Nanobody Mutations Against a Cyanobacterial Ferredoxin

Target, a 2Fe-2S ferredoxin from Cyanobacteriota: MPEIEGDRTNSDPQPPCILVCQYQSCLRNGAAEVLEAFEAAAVPGITVQASGCQGQCSIGPTVRITPEEIWYCRVKPTDVQLIVEQHLQGGKPVDALLNPRIHVRFYY
Starting nanobody, the first lead, numbered straight along the chain: EVQLVESGGGLVQPGGSLRLSCAASGRTSSINAMAWFRQAPGQEREFVAGIILKGGTTLYADSVRGRFTNSRDNSKNTLYLQMNSLRAEDTAVYYCAAAQYGIISLLRSSRYMHYWGQGTLVTVSS

Backbone model:
Amino acid sequence: MPEIEGDRTNSDPQPPCILVCQYQSCLRNGAAEVLEAFEAAAVPGITVQASGCQGQCSIGPTVRITPEEIWYCRVKPTDVQLIVEQHLQGGKPVDALLNPRIHVRFYY
Amino acid sequence: EVQLVESGGGLVQPGGSLRLSCAASGRTSSINAMAWFRQAPGQEREFVAGIILKGGTTLYADSVRGRFTNSRDNSKNTLYLQMNSLRAEDTAVYYCAAAQYGIISLLRSSRYMHYWGQGTLVTVSS
């Protein structure tokens, strides 16, 4: 049987991840500082990674929470603490930062 | 490190009630969510109930809605599961679990829990 290349899931599932887009237009709008702020927050159990273009750079900086698939747009470094406290620790996505092209809300 | 210890399991007749407790100790400031899972013989572990510690938002599996209630004391270190109107299909080992993050959509999946108790057996039988 051929060895499965890239089988790095010997035992553990992938942790949740904060993906911060570092493509040129996100970088021009401060995405490096956003990434740095998430790294400094050191949220236990959640990894922080740089990403390439995720298709949303026109309203960047884009931050994507996986596997939940919450997408934030126009994120500033000053928004990071709110995301961490309210969403990643408190379970409530930050509505004002949600990417409206991805997250459509219905009011009843 | 966080340790979780369940208690309160036992034998009960159909229609009866039990209250399970899960005491958390150790570095409890590192957890933001807790949940109950259960596993019957030959089945996969399934979600029962969960709670985000900040703010107290709760979730329930459809099979227990209206019969089971999650709650916790003011210390926030003990999670309770009040189980009413018990049925034979509720027979299982009940596990307490905790997660370091408070992402509510992930509480339904055992793969995203970071800490587990050893379980307490609940048997519902005449």

Every structure and every effect on binding described here comes from a structure prediction model, not from a laboratory test.

1. How would you categorise G102A/I103L/H114A, three mutations in CDR3 of the starting nanobody: affinity-enhancing, affinity-reducing or affinity-neutral? Affinity-enhancing, by prediction, so all three mutations carry forward. In the start, the binder's I103 touches the target's E68 and L88. L103 still meets both and adds P16, I65 and H87. A102 keeps a backbone-to-backbone hydrogen bond with the target's L88, loses the one with G91, and gains contact with Q89 and G90. H114 only grazes the target's G45, and A114 touches nothing. Leucine's nonpolar side chain probably suits this largely nonpolar surroundings, but the three changes arrive together and their shares can't be separated.

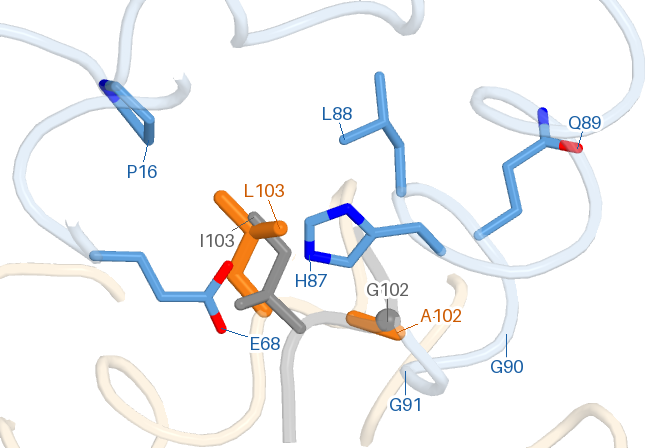
G102A and I103L in close-up, with the old side chains gray, the new ones orange and the target's P16, E68, H87, L88, Q89, G90 and G91 blue. Each close-up shows one of several predicted models, with close polar atoms joined by dashes; the description keeps to bonds found in a majority of the models.

2. Does I52D/L103I/I104G/S105N retain, exceed or fall short of the binding of the current lead? It is predicted to fall far short, and the lead stays as it was. The model finds no reliable placement for this mutant, so only the lost contacts can be described. In the lead, I52 in CDR2 touches the target's G90. In CDR3, L103 meets P16, I65, E68, H87 and L88, I104 sits at the fringe of E68 and G91, and S105 touches and hydrogen-bonds E68. D52 puts a charge where a nonpolar side chain was, which may hurt, but four mutations at once leave the cause open.

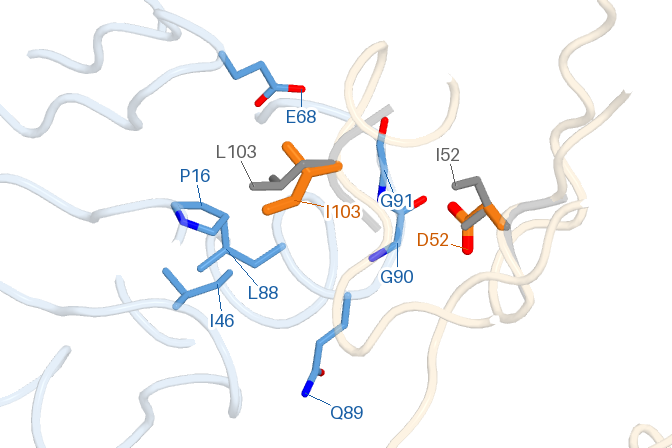
I52D and L103I, with the mutant laid onto the earlier design's pose, near the target's P16, I46, E68, L88, Q89, G90 and G91.

3. What is the expected binding outcome of L103F, a single CDR3 mutation, relative to the current lead? Likely impaired, and heavily so, which leaves L103 in place. The contacts alone don't explain this. F103 still reaches the target's P16, I65, E68, H87 and L88, and it even adds I46. Phenylalanine is bulkier than leucine, so the likeliest reading is that it fits less comfortably among the same neighbours. A longer contact list is not always a better interface.

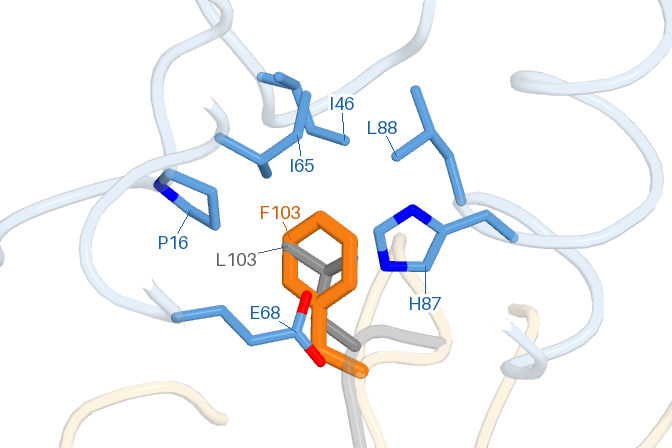
L103F in close-up, with the target's P16, I46, I65, E68, H87 and L88.

4. Is this binder improved by G55A/Y101W/M113Y, one mutation in CDR2 and two in CDR3? It appears not; predicted binding worsens, and none of the three is kept. Y101 in the lead touches the target's P16, G45 and I46, while W101 here holds only I46. A55 gains the target's K92, where G55 had no contact. Position 113 is away from the target before and after. Elsewhere, I52 loses G90, and L103 loses I65 and H87. The shrunken contact set fits the poorer prediction, though it doesn't say which mutation is responsible.

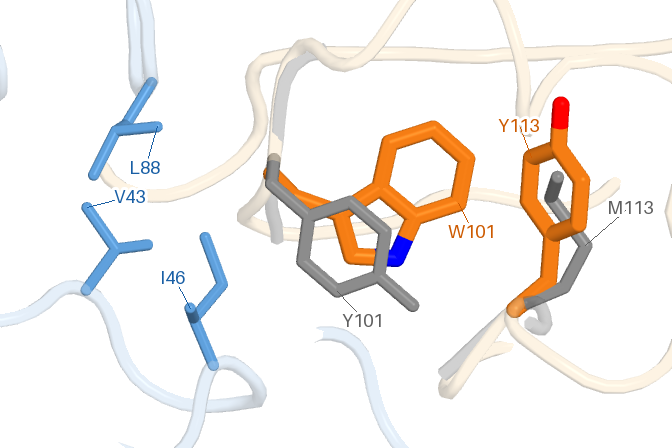
Y101W and M113Y, with the old binder laid onto the new pose, near the target's V43, I46 and L88.

5. Does I52G/I104E/M113Y/A114T damage binding to the target? It does; predicted binding suffers badly, and the lead is unchanged. I52 in CDR2 touches the target's G90, and G52 touches nothing, as might be expected of a residue with no side chain to offer. In CDR3, I104 goes from grazing E68 and G91 to a firmer contact with G91 as E104. Positions 113 and 114 stay clear of the target. A102 regains a backbone-to-backbone hydrogen bond with G91, yet L103 lets go of I65, E68 and H87. The quartet's effect can't be divided among its members.

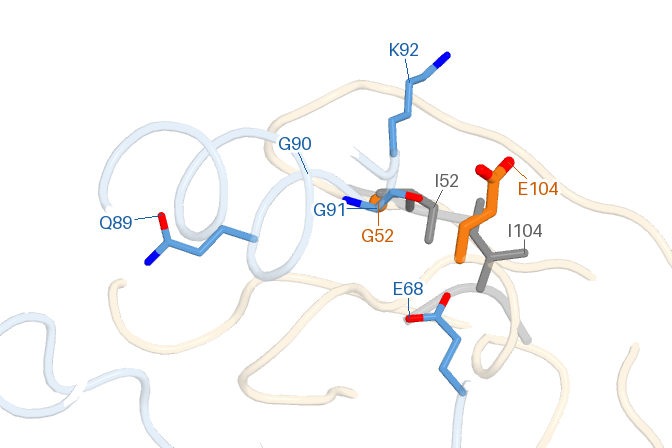
I52G and I104E in close-up, with the target's E68, Q89, G90, G91 and K92.

6. True or false: relative to the current lead, S105D in CDR3 would favor binding to the target? False; it is predicted to disfavor binding, and S105 remains. In the lead, S105 touches the target's E68 and hydrogen-bonds to it. D105 is still in contact with E68, but the hydrogen bond is gone. Aspartate and glutamate both normally carry negative charge, so repulsion probably replaces a favorable polar contact. As the only mutation here, S105D can be held accountable for the change.

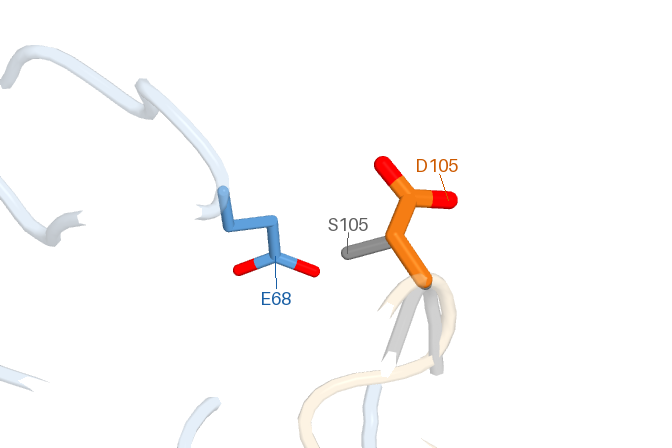
S105D in close-up, with the target's E68.

7. How would you categorise Q100V/L103A/R111L, all in CDR3: affinity-enhancing, affinity-reducing or affinity-neutral? Affinity-reducing, by a wide predicted margin, so the lead keeps its residues. No trustworthy binding arrangement emerges. What the lead has at stake is Q100 against the target's P44, R111 against P13, and L103 among P16, I65, E68, H87 and L88. Alanine is much smaller than leucine and probably can't fill the same space at 103. Even so, the other two mutations may contribute.

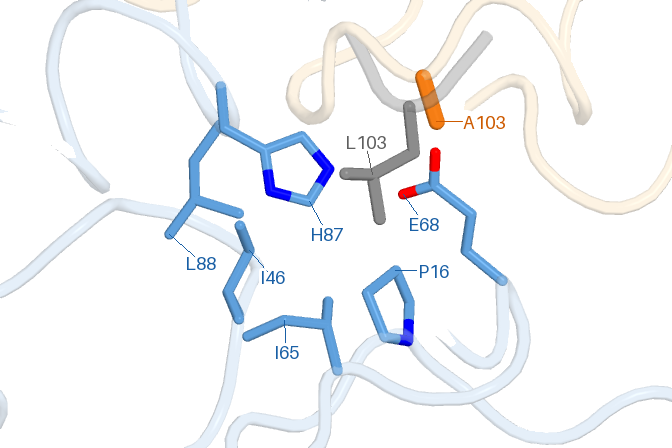
L103A in close-up, with the target's P16, I46, I65, E68, H87 and L88.

8. Does N32H/L53W/Y101W/M113Y, spread over all three CDRs, retain, exceed or fall short of the binding of the current lead? It is predicted to exceed it, and all four mutations join the lead. In CDR1, N32 touches the target's Q89; H32 does too, and its side chain adds a hydrogen bond to that residue's backbone. W101 keeps P16 and I46 but gives up G45, which Q100 now touches and hydrogen-bonds through its side chain to the backbone. Y112 gains P67, while I52 loses G90. Positions 53 and 113 have no steady contact before or after. The added polar contacts may help. Y101W and M113Y also appeared in mutant 4, with G55A, so their value seems to depend on the company they keep.

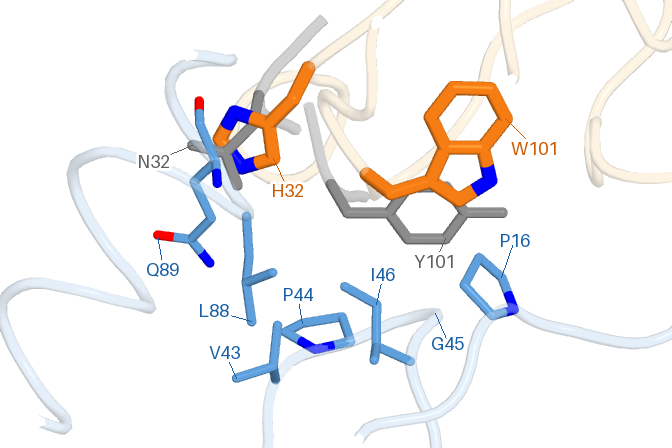
N32H and Y101W in close-up, with the target's P16, V43, P44, G45, I46, L88 and Q89.

9. What is the expected binding outcome of S105L/L106M/Y112V, three CDR3 mutations, relative to the current lead? Likely impaired, and severely; none is adopted. The model can't settle on how this mutant would bind. In the lead, S105 hydrogen-bonds to the target's E68, L106 touches P16 and P67, and Y112 touches P67. Leucine's nonpolar side chain can't replace serine's polar one in bonding E68, which is one plausible loss. Whether that matters more than the changes at 106 and 112 is unknown.

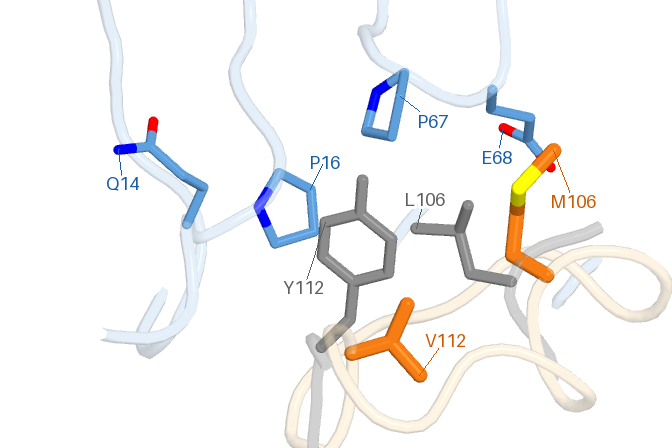
L106M and Y112V, with the mutant laid onto the earlier design's pose, near the target's Q14, P16, P67 and E68.

10. Is this binder improved by A99L, a single mutation at the start of CDR3? It appears so, by prediction, and L99 enters the lead. Neither A99 nor L99 has steady contact with the target, so any benefit must be indirect. Around it, contacts are traded. W101 gains G45, including a side-chain hydrogen bond to its backbone, and I52 recovers G90. In exchange, H32 loses its hydrogen bond to Q89's backbone, and Q100 loses both its contact and its hydrogen bond with G45. The trade doesn't make clear why the prediction improves.

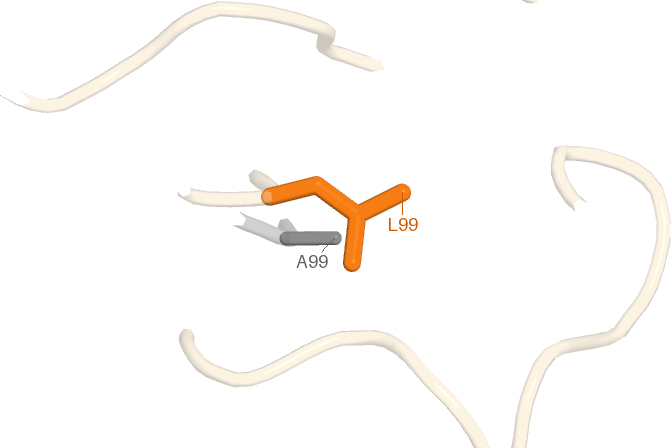
A99L in close-up, where no target residue is near enough to be drawn.

11. Does W101M, a lone CDR3 mutation, damage binding to the target? It does; predicted binding suffers greatly, and W101 stays. W101 touches the target's P16, G45 and I46, and its side chain hydrogen-bonds to the backbone of G45. M101 retains only the contact with G45. Methionine is nonpolar but has no aromatic ring and less bulk than tryptophan, so it probably covers this patch poorly. Here the loss belongs to one mutation.

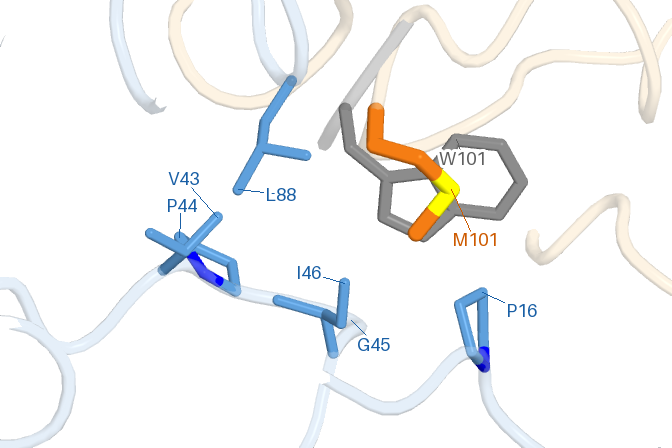
W101M in close-up, with the target's P16, V43, P44, G45, I46 and L88.

12. True or false: relative to the current lead, I52L/L103Y/S105R would favor binding to the target? False; it is predicted to disfavor binding strongly, and the lead stands. The mutant has no dependable modelled pose. In the lead, I52 touches the target's G90, L103 meets P16, I65, E68, H87 and L88, and S105 touches and hydrogen-bonds E68. Arginine's positive charge might look attractive beside E68, but that promise isn't borne out in this combination. Tyrosine is larger and more polar than leucine, which may count against it at 103, though the three effects stay entangled.

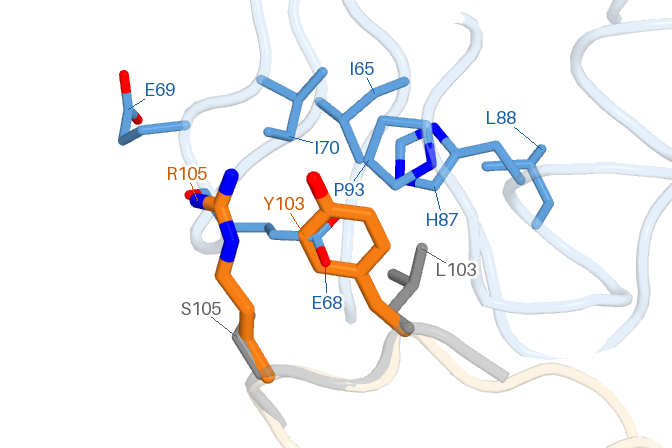
L103Y and S105R, with the mutant laid onto the earlier design's pose, near the target's I65, E68, E69, I70, H87, L88 and P93.

13. How would you categorise L103F/I104G/L106W/R111P, four CDR3 mutations: affinity-enhancing, affinity-reducing or affinity-neutral? Affinity-reducing, to a large predicted degree, so nothing carries forward. Again there is no pose to trust. The lead's L103 has its five target neighbours, P16, I65, E68, H87 and L88; L106 touches P16 and P67; I104 and R111 only graze the target, at E68 and G91 and at P13. L103F was strongly unfavorable alone in mutant 3, on an earlier lead, so its bulk is a reasonable suspect here. The other three remain untested individually.

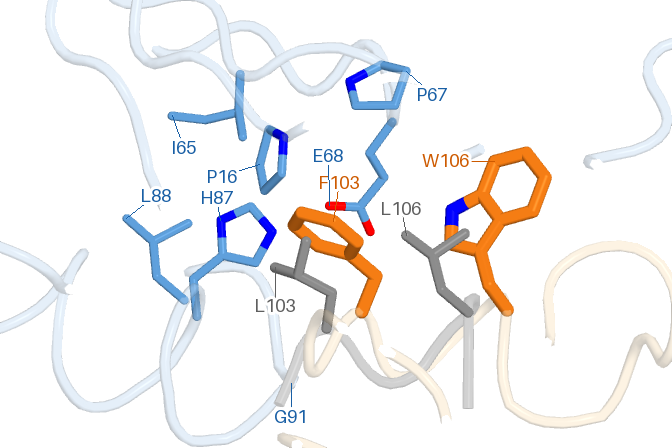
L103F and L106W in close-up, with the target's P16, I65, P67, E68, H87, L88 and G91.

14. Does K54I/L106V/Y112F, one mutation in CDR2 and two in CDR3, retain, exceed or fall short of the binding of the current lead? It falls far short in the prediction, and the lead is untouched. K54 lightly touches the target's E85 and Q89; I54 keeps only a light touch on Q89. L106 rests against P16 and P67, while V106 just reaches P67. Y112 swaps P16 for Q14 and P67 on becoming F112, and A102 loses G90. Valine is smaller than leucine, which probably explains its shorter reach, but not necessarily the whole decline.

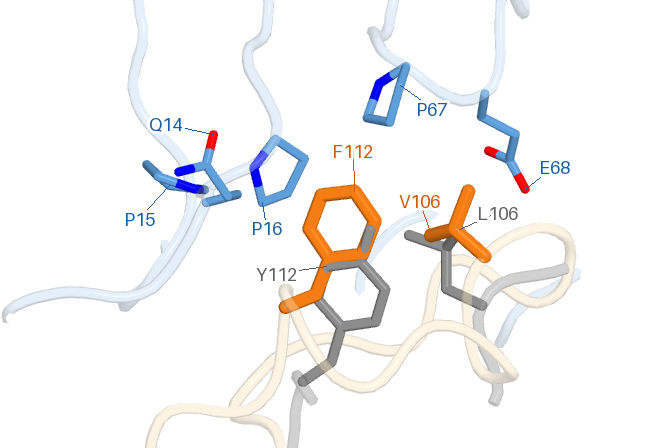
L106V and Y112F in close-up, with the target's Q14, P15, P16, P67 and E68.

15. What is the expected binding outcome of H32N/W101F/A114H, with one mutation in CDR1 and two in CDR3, relative to the current lead? Likely impaired, and all three are set aside. N32 still touches the target's Q89, as H32 does, and position 114 has no steady contact either way. F101 keeps P16, G45 and I46 but loses the hydrogen bond to the backbone of G45. Phenylalanine is aromatic, yet its side chain has no polar group to make that bond. This is the clearest visible loss, though the mutations weren't separated.

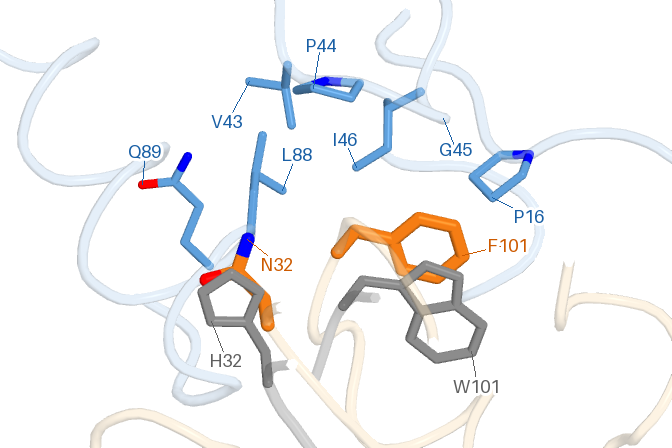
H32N and W101F in close-up, with the target's P16, V43, P44, G45, I46, L88 and Q89.

16. Is this binder improved by W101F/L103P/S105D/A114V, all in CDR3? It appears not; predicted binding worsens drastically, and the lead holds. The model offers no convincing pose. The lead's W101 touches P16, G45 and I46 and hydrogen-bonds G45's backbone, L103 meets P16, I65, E68, H87 and L88, and S105 touches and hydrogen-bonds E68. A114 has no steady contact. S105D was unfavorable alone in mutant 6, and its negative charge near E68 may hurt again, but its share of this larger drop is unknown.

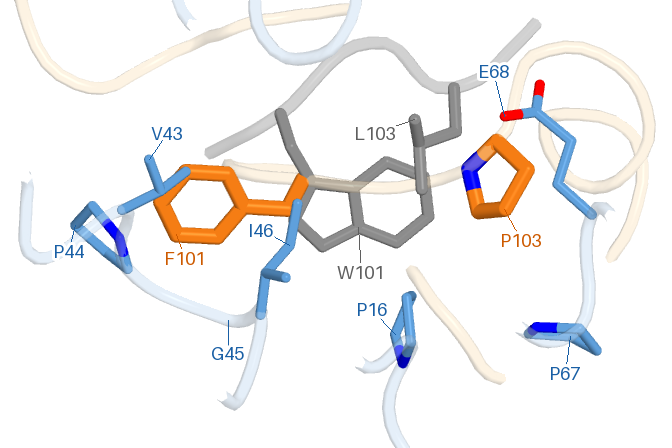
W101F and L103P, with the mutant laid onto the earlier design's pose, near the target's P16, V43, P44, G45, I46, P67 and E68.

17. Does I52R, a single CDR2 mutation, damage binding to the target? It does; predicted binding suffers severely, and I52 remains. I52 makes a modest contact with the target's G90, which R52 only grazes. The whole pose shifts as well: A102 loses G90, and Y112 loses P16. Arginine is longer than isoleucine and positively charged, so it is probably hard to accommodate here. A small contact can evidently sit at a sensitive position.

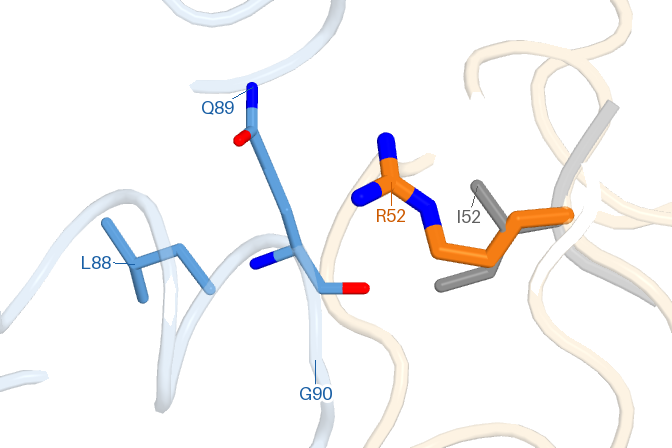
I52R, with the old binder laid onto the new pose, near the target's L88, Q89 and G90.

18. True or false: relative to the current lead, L103N in CDR3 would favor binding to the target? False; it is predicted to disfavor binding by a large margin, and L103 is retained. The lead's leucine touches the target's P16, I65, E68, H87 and L88, whereas the model gives N103 no credible binding pose. Asparagine is polar, so it is likely a poor substitute for a nonpolar side chain among these neighbours. With no other mutation present, the loss traces to position 103.

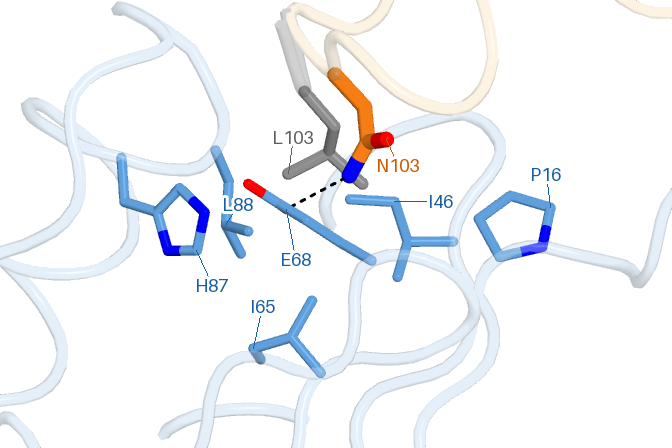
L103N in close-up, with the target's P16, I46, I65, E68, H87 and L88.

19. How would you categorise A102V/L106N/Y115W, three CDR3 mutations: affinity-enhancing, affinity-reducing or affinity-neutral? Affinity-reducing, again by a large predicted margin, so the lead is unchanged. No pose can be relied on. In the lead, A102 shares backbone-to-backbone hydrogen bonds with the target's L88 and G91 and touches Q89 and G90. L106 touches P16 and P67, and Y115 has no steady contact. Polar asparagine probably suits the two prolines less well than leucine does, but valine's extra bulk at 102 could matter too.

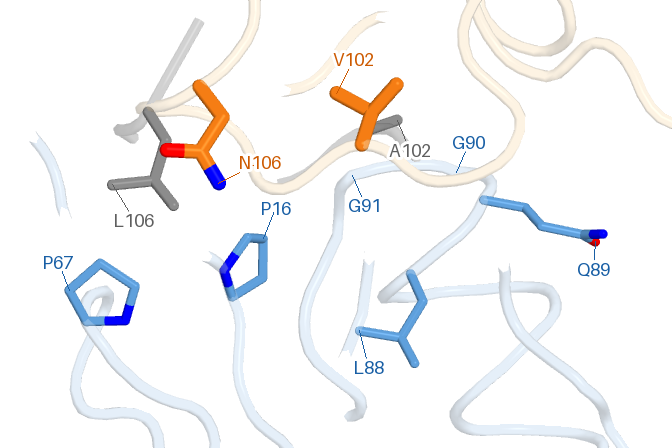
A102V and L106N in close-up, with the target's P16, P67, L88, Q89, G90 and G91.

The best design overall is the lead established by A99L in mutant 10. It differs from the start by N32H/L53W/A99L/Y101W/G102A/I103L/M113Y/H114A and is predicted to bind far better.

Final nanobody: EVQLVESGGGLVQPGGSLRLSCAASGRTSSIHAMAWFRQAPGQEREFVAGIIWKGGTTLYADSVRGRFTNSRDNSKNTLYLQMNSLRAEDTAVYYCAALQWALISLLRSSRYYAYWGQGTLVTVSS

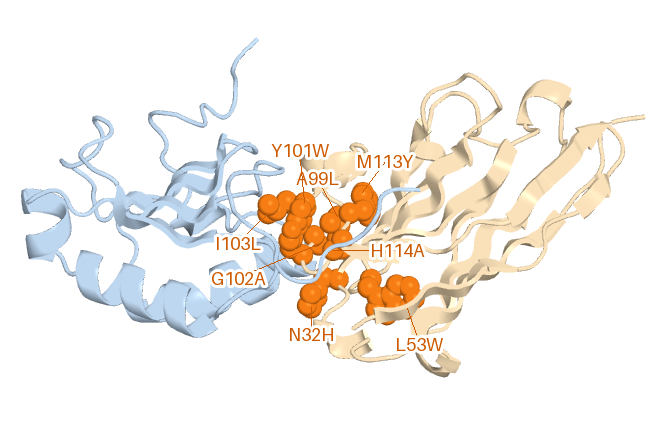
The whole final complex, with the target pale blue, the binder pale orange and the side chains that differ from the start as orange spheres.

What does this target want from a binder? The predictions favor a CDR3 that does most of the work, with leucine at 103 as its anchor among the target's P16, I65, E68, H87 and L88. Phenylalanine and asparagine each fail there alone, and no group containing another replacement for this leucine does better. At 101, they favor a large aromatic side chain that can also hydrogen-bond to G45's backbone: methionine alone is much worse, and phenylalanine fares worse in company.

At 105, keep a small polar residue that can hydrogen-bond E68, and avoid adding negative charge beside it. Keep 102 small, since its backbone pairs with L88 and G91; valine there was tried only in a failing group. Leucine at 106, facing P16 and P67, and tyrosine at 112 are the safer choices, though no mutation at either was tested alone.

In CDR2, isoleucine at 52 suits G90, and arginine should be avoided. In CDR1, histidine and asparagine at 32 both reach Q89, so the preference between them is unsettled. Finally, A99L is a reminder that a residue without target contact can still matter, for reasons the contacts don't reveal.